# Nanobody substitutions against a Pedobacter DUF4252 domain-containing protein

Target sequence: MRTSLIFALLIGMLFTDDDLKMNELRDLYERAPVSETANLKLNKFLETKQSNNALINGYKGAGTMILANHVFNPITKLSKFNKGKKLIERAIKDEPNNIELRYIRFTIQTNLPGFLGYKGNIKSDKVFLINGLSGLADTDLRDRIVDYLIKPGVCTVDELKKVSLWKNK

Starting nanobody, numbered sequentially along the chain: DVQLVESGGGLVQPGGSLRLSCVASGFVFEIYGVGWVRQAPGKGLEWVSEIDHDGEATYADSVKGRFAISRDNAKNTLYLQMNRLKPEDTAVYYCARGEGWTSTIKYAGQGTQVTVSS

Computed backbone of the complex, before any changes:
């Protein structure tokens, strides 16, 4: 990407009005389960994204799973769930050390009903998130991860001691 | 308040056609899968068709190829085109919206009667 400054400027000019800031995307994601307007905005944004970008695909997968909760045909629910799971797992396979992708999977798996069989990464993703806080320069993302980890029932007392070091930093 | 109002039912001969409409209000229509369920006399609810937020349609085997579901998000309206109607299609047809992982229908309208009789 050393010649990418020119390509980035051209891409930026083509897509400057279409892109959300990351904090805005994260806000929409966090609100989508309880705000229909946020849900609509999130999915409209993600539908317009062409992406070989793993993070965008992780958000697409999570968004698809949130929408699966909004259909009533059980075959369609399972199809959307499986599509979302495939997108999330592919994104993590492509970027296994991307802490935001692990955050997405963690928030999805902790909120899914157990009968869907997609809770197997909660423990390992939690350890990855806690250990990753010290090296995370993106303070917006760090604060969101901390806020999620301190929710009741998510972490043990010993885990909370580690997480609490980053609260209000 | 969530409201779903069905219309377009009636009496038709076998082989005839009807178009049902459902006007939705009180929620963000576009993010929901919406569809049709029906209840024949003396029977339980039968799922007929659903169209999701992407416009992908699914159908019960008994109506596949004869019924076409569609939606107009600008008008908050759901449609069901019913062709080659049979006596076994006689039912009250309800517009429905589901919510939750258990596939429970949470909201349905008052229904519109479709009677297929010679």
């Amino acid at each position: 990407m050393r010649t990418s400054l020119i390509f980035a400027l051209l891409i930026g000019m083509l897509f400057t009005d279409d892109d959300l800031k990351m904090n805005e995307l994260r806000d929409l994601y966090e609100r989508a389960p309880v705000s229909e307007t946020a849900n609509l905005k999130l999915n409209k944004f993600l539908e317009t994204k062409q992406s070989n970008n793993a993070l965008i695909n992780g958000y697409k997968g999570a968004g698809t799973m949130i929408l699966a909760n909004h259909v009533f045909n059980p075959i369609t629910k399972l199809s959307k769930f499986n599509k979302g799971k495939k997108l999330i797992e592919r994104a993590i396979k492509d970027e296994p050390n991307n802490i935001e992708l692990r955050y997405i999977r963690f928030t999805i798996q902790t909120n899914l009903p157990g009968f869907l069989g997609y809770k197997g990464n909660i423990k390992s993703d939690k350890v990855f998130l806690i250990n990753g806080l010290s090296g995370l320069a993106d303070t917006d993302l760090r604060d969101r991860i901390v806020d999620y980890l301190i929710k009741p029932g998510v972490c043990t007392v010993d885990e909370l001691k580690k997480v609490s070091l980053w609260k209000n930093k | 308040d969530v409201q779903l109002v069905e219309s377009g039912g009636g009496l038709v001969q076998p082989g005839g056609s009807l178009r049902l409409s459902c006007v939705a209000s009180g929620f963000v229509f576009e993010i929901y899968g919406v569809g049709w369920v029906r209840q024949a006399p003396g029977k339980g609810l039968e799922w007929v068709s659903e169209i999701d937020h992407d416009g992908e349609a699914t159908y019960a085997d008994s109506v596949k190829g004869r019924f076409a579901i569609s939606r107009d998000n600008a008008k908050n309206t759901l449609y069901l085109q019913m062709n080659r109607l049979k006596p076994e299609d006689t039912a009250v047809y309800y517009c429905a919206r589901g919510e939750g992982w258990t596939s429970t229908i949470k909201y349905a309208g008052q229904g519109t009667q479709v009677t297929v009789s010679s």

All structures and binding changes here are computed predictions, not measurements.

## Around the target's His70 and Phe72

Q: After Gly33Gln in CDR1, is the binder predicted to attach better than the starting design, our first reference?

A: No, it is predicted to attach less well. Binder Gly33 makes a backbone-to-backbone hydrogen bond with target His70. Glutamine could in principle keep that bond, but this design cannot be placed reliably on the target, so the loss is unexplained.

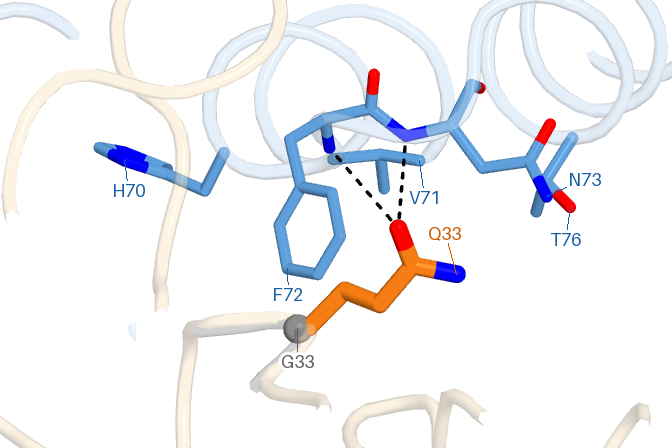
Gly33Gln near target His70, Val71 and Phe72, with the old side chain gray, the new one orange and target residues blue. These views use one predicted model apiece and draw its polar contacts as dashes; the text counts only contacts that most of the models share.

Q: Is Gly100Leu expected to let the binder engage the target more strongly?

A: No, far less strongly. The backbone of binder Gly100 hydrogen-bonds to target Asn69 and Lys77. The new pose is uncertain, but such a close approach may leave no room for leucine.

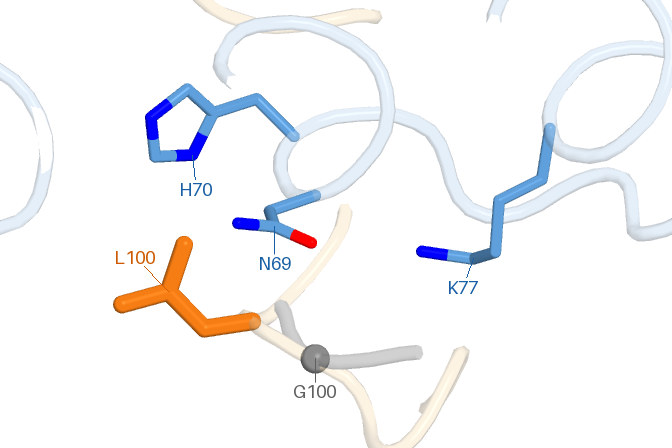
Gly100Leu with target Asn69, His70 and Lys77.

Q: Does the Ile105Gly design bind more tightly than the reference in the model?

A: No; predicted binding is much weaker. Binder Ile105 rests against target Phe72, and glycine has no side chain to cover that ring. Lost hydrophobic contact is a plausible cause, though no dependable pose confirms it.

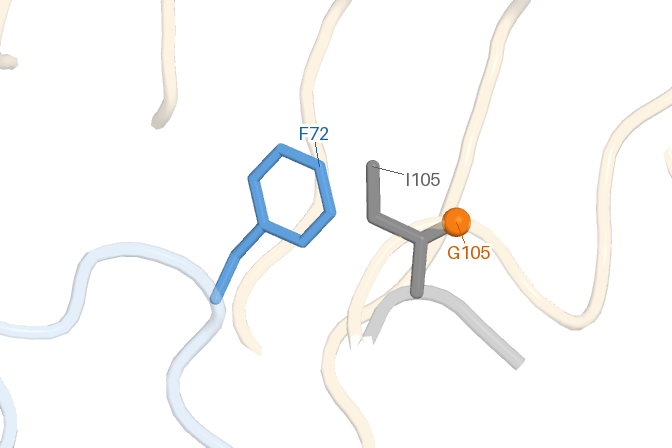
Ile105Gly with target Phe72.

## CDR2 and the target's Lys80

Q: Which better describes the His53Thr design as modelled: a stronger binder than the reference, or a weaker one?

A: Neither; it is predicted to bind about equally, and the reference stays. Binder His53 lies against target Leu67 and Lys80. Threonine keeps the Leu67 contact and hydrogen-bonds to Lys80, while binder Glu50 loses contact with target Val71. These changes may offset one another.

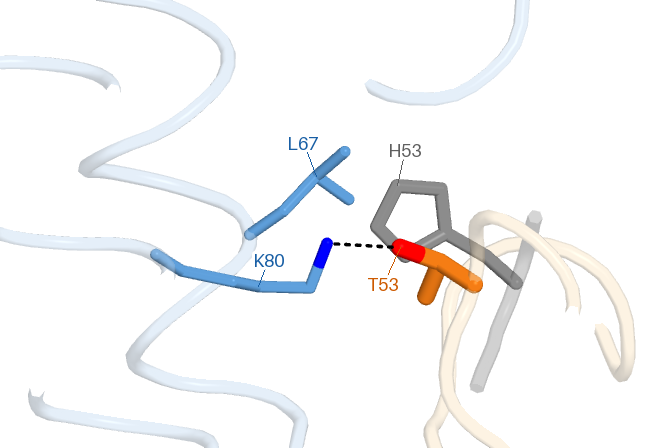
His53Thr with target Leu67 and Lys80.

Q: After Asp54Lys, is the binder expected to attach better than before?

A: No, it is expected to attach less well. Binder Asp54 forms a salt bridge with target Lys80, although it also sits near the like-charged target Glu47. The variant's placement is uncertain, but lysine may turn the attraction to Lys80 into repulsion.

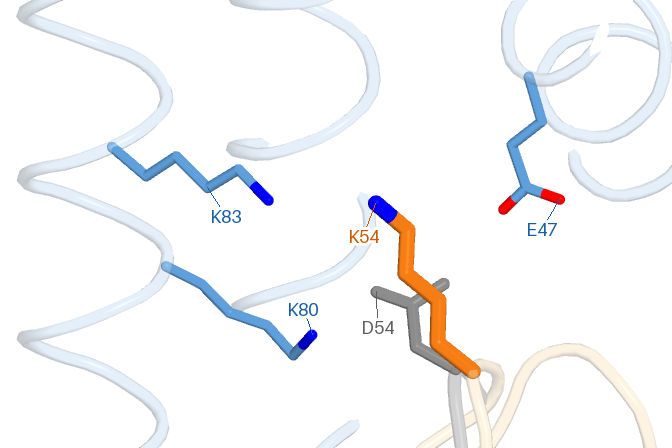
Asp54Lys with target Glu47, Lys80 and Lys83.

## The target loop from Val71 to Asn73

Q: Is Gly98Leu predicted to let the binder engage the target more strongly?

A: No, far less strongly. Binder Gly98 only grazes target His70 and Phe72, and the variant has no reliable pose, so contacts explain little. Leucine may crowd the site or disturb a backbone shape that glycine allows.

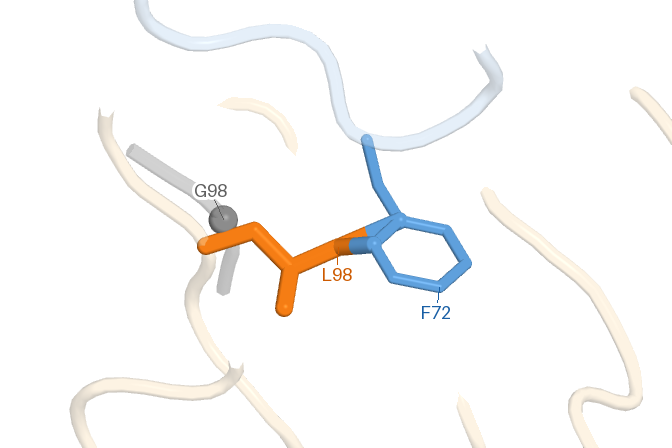
Gly98Leu with target Phe72.

Q: Is the Gly33Tyr design computed to bind more tightly than the reference?

A: No; computed binding is much weaker. The model cannot settle on an arrangement for this complex. With the backbone of binder Gly33 bonded directly to that of target His70, a rigid aromatic ring may be too bulky here.

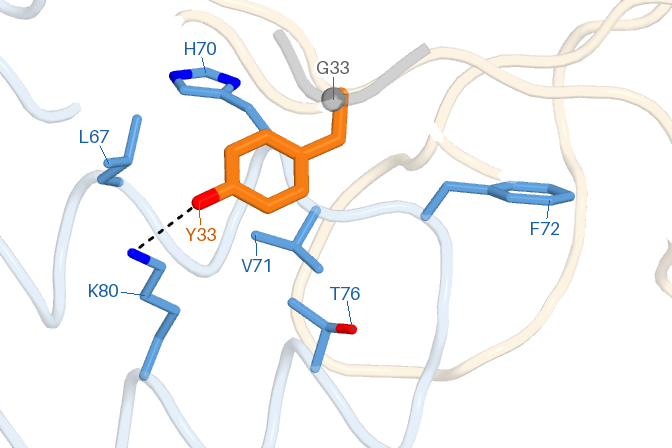
Gly33Tyr with target His70, Val71, Phe72 and Thr76.

Q: With Glu50Tyr in CDR2, is the prediction a stronger binder than the reference, or a weaker one?

A: A much weaker one. Binder Glu50 touches target Val71 and Phe72 and hydrogen-bonds to the backbone of target Phe72 and Asn73. Tyrosine probably cannot reproduce the carboxylate's bonding geometry, although its position is unresolved.

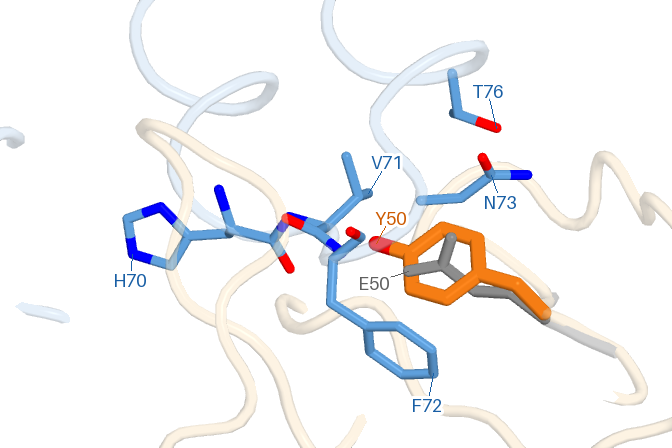
Glu50Tyr laid onto the earlier design's pose, with target Val71, Phe72 and Asn73.

## CDR1 and the target's Glu36

Q: After Phe27Glu, does the modelled binder attach better than before?

A: No, it is predicted to attach less well. Binder Phe27 makes only glancing contact with target Glu36, and no trustworthy pose emerges for the variant. Glutamate might repel Glu36, or removing the ring might unsettle CDR1.

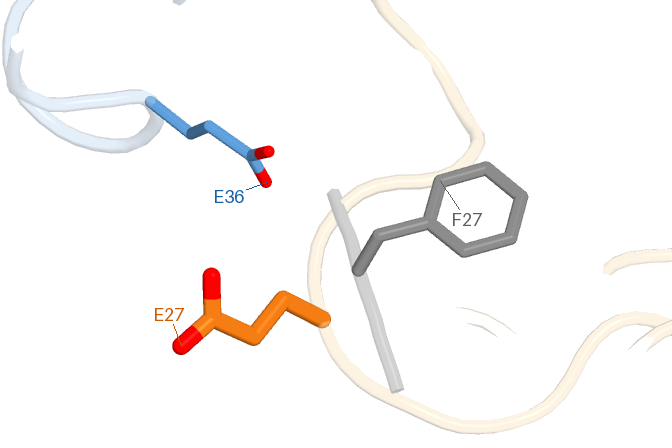
Phe27Glu with target Glu36.

Q: Is Val28Asp expected to make the binder engage more strongly?

A: No, far less strongly. Binder Val28 nestles against target Glu36 and Leu40, and its backbone hydrogen-bonds to Glu36. The new contacts are uncertain, but a negative charge seems poorly suited to both an acidic and a hydrophobic neighbor.

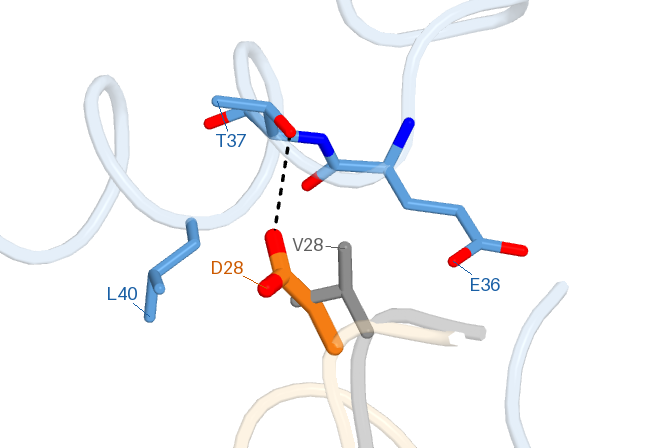
Val28Asp with target Glu36, Thr37 and Leu40.

## Around the target's Leu67 and His70

Q: Is the His53Tyr design predicted to bind more tightly than the reference?

A: Yes, more tightly, and it replaces the starting design as the reference. Binder Tyr53 keeps histidine's contacts with target Leu67 and Lys80 and also reaches target Val71. The backbone of binder Ile31 gains a hydrogen bond to target His70. The larger ring appears to fill this partly hydrophobic patch better than histidine or threonine.

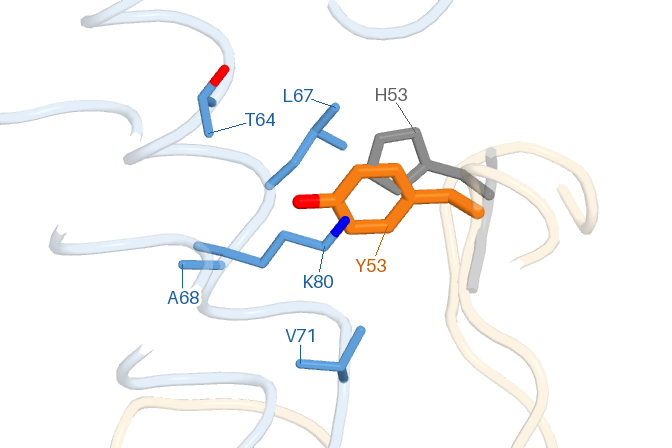
His53Tyr with target Leu67, Val71 and Lys80.

Q: Which better describes the Ile31Arg design in the model: a stronger binder than this new reference, or a weaker one?

A: A much weaker one. Binder Ile31, in CDR1, sits among target Glu36, Asn39, Leu40 and His70. The variant cannot be positioned with confidence, but long, charged arginine may not fit where compact isoleucine does, even with an acidic neighbor.

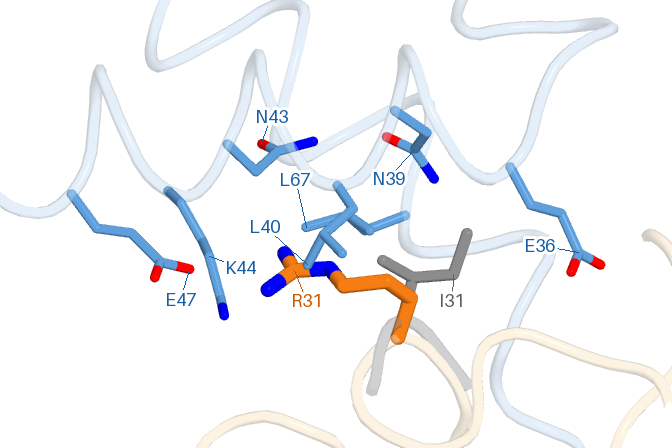
Ile31Arg with target Glu36, Asn39, Leu40 and Leu67.

Q: After Gly33Ser, is the binder predicted to attach better than before?

A: No, less well. Binder Ser33 keeps the backbone bond to target His70, touches target Val71 and hydrogen-bonds to the backbone of target Phe72. Binder Val37 gains contact with Phe72, and binder Glu50 shifts its packing from Val71 to target Asn73. However, hydrogen bonds from binder Ile31 to His70 and binder Thr58 to Asn73 disappear. The losses may outweigh the gains, but the contacts alone do not settle it.

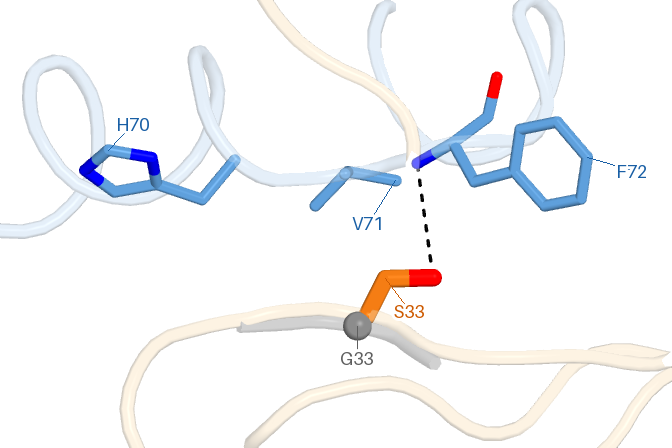
Gly33Ser with target His70, Val71 and Phe72.

Q: Does Gly33Trp let the modelled binder engage the target more strongly?

A: No, far less strongly. As with tyrosine here, no reliable pose results. A large ring may prevent the close backbone approach that binder Gly33 makes to target His70.

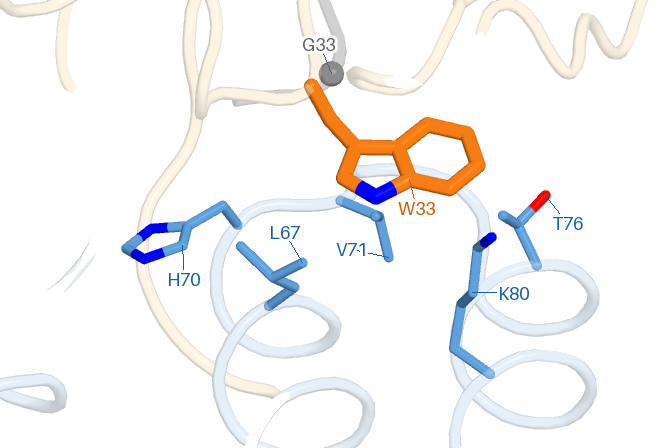
Gly33Trp with target Leu67, His70 and Val71.

Q: Is the Tyr32Thr design expected to bind more tightly than the reference?

A: No; expected binding is much weaker. Binder Tyr32, in CDR1, lies against target Glu36 and His70 and hydrogen-bonds to Glu36. Threonine also has a hydroxyl but is probably too short to do both jobs, though its placement is uncertain.

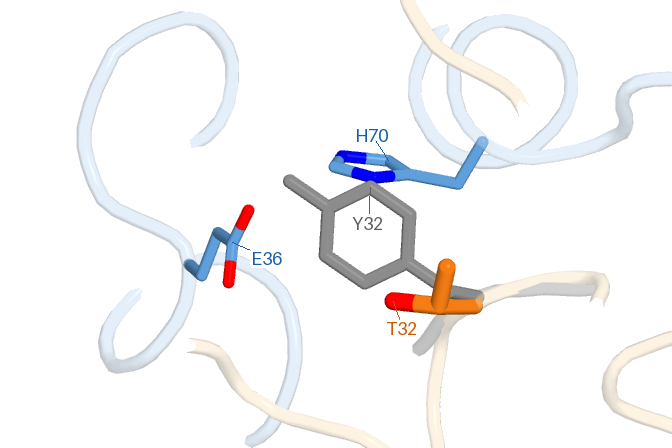
Tyr32Thr with target Glu36 and His70.

Q: Is the Asp54Trp design predicted to be a stronger binder than the reference, or a weaker one?

A: A much stronger one, and it becomes the reference, keeping Tyr53. Binder Trp54 gives up the salt bridge with target Lys80 and spreads over target Thr64, Leu67 and Lys80. Binder Tyr53 leaves target Val71 and Lys80 for target Lys44 and a hydrogen bond to target Glu47. Binder Val37 gains contact with target Phe72, while binder Ile31 loses its bond to target His70. Broad packing and the repositioned tyrosine seem to be worth more than the charge pair.

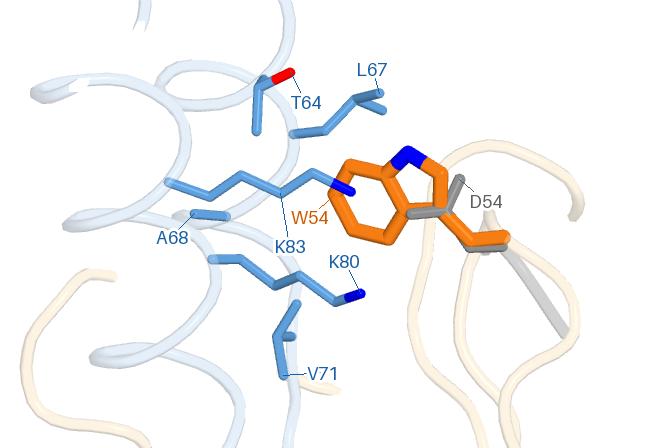
Asp54Trp with target Thr64, Leu67 and Lys80.

Q: After Gly33Gln is made in this reference, is the binder predicted to attach better than before?

A: Yes, it is predicted to attach better, and the substitution is kept. Binder Gln33 retains the backbone bond to target His70, rests against target Val71 and Phe72, and hydrogen-bonds to the backbone of target Phe72 and Asn73. Binder Glu50 gains a hydrogen bond to Asn73, and binder Trp101 reaches target Pro74 and Leu78. Binder Val37, Trp47 and Glu50 lose packing against target Phe72, Asn73 and Val71, respectively.

The same substitution lowers predicted binding in the starting design, so its benefit depends on His53Tyr + Asp54Trp, either one or both.

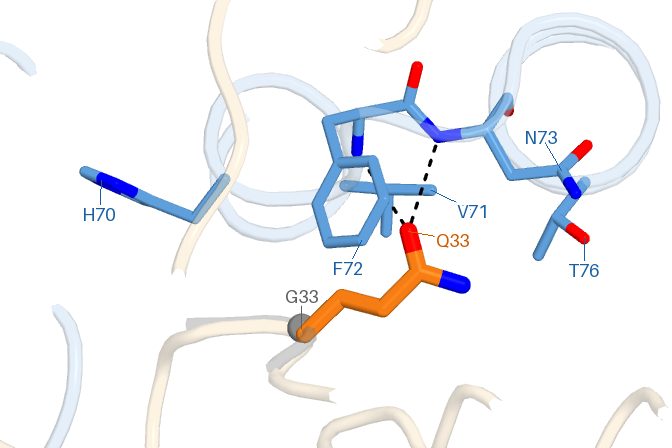
Gly33Gln with target His70, Val71, Phe72 and Asn73.

## The whole interface

The best design is Gly33Gln + His53Tyr + Asp54Trp, with a confidently modelled interface and far stronger predicted binding than the start.

Its sequence: DVQLVESGGGLVQPGGSLRLSCVASGFVFEIYQVGWVRQAPGKGLEWVSEIDYWGEATYADSVKGRFAISRDNAKNTLYLQMNRLKPEDTAVYYCARGEGWTSTIKYAGQGTQVTVSS

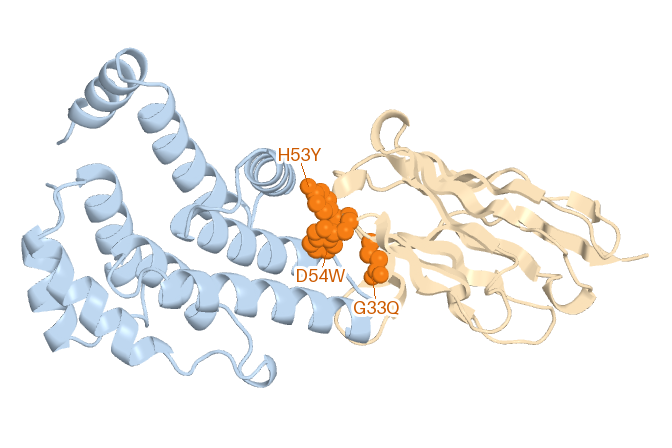
The final complex, with the target pale blue, the binder pale orange and the side chains that differ from the start as orange spheres.

In CDR1, the predictions favor compact hydrophobic side chains at binder positions 28 and 31 against target Leu40, and tyrosine at 32 spanning target Glu36 and His70. In CDR2, they favor aromatic Tyr53 and Trp54 around target Leu67, with the tyrosine also bonding to target Glu47. Salt bridges in the best design join binder Glu30 to target Lys44 and binder Glu56 to target Lys80, though no substitution tests them.

Along the target loop around Phe72, the predictions favor hydrogen-bonding side chains: binder Glu50 and, with the CDR2 aromatics present, Gln33. Binder Trp101, also never varied, covers a largely hydrophobic target patch that includes Leu78, Phe81 and Phe115. Results from the starting design support keeping binder Ile105, Gly98 and Gly100.

On the binder, the predictions disfavor acidic residues at 27 or 28, arginine at 31, threonine at 32, lysine at 54, aromatic rings at 33 or 50, and leucine's bulk at 98 or 100.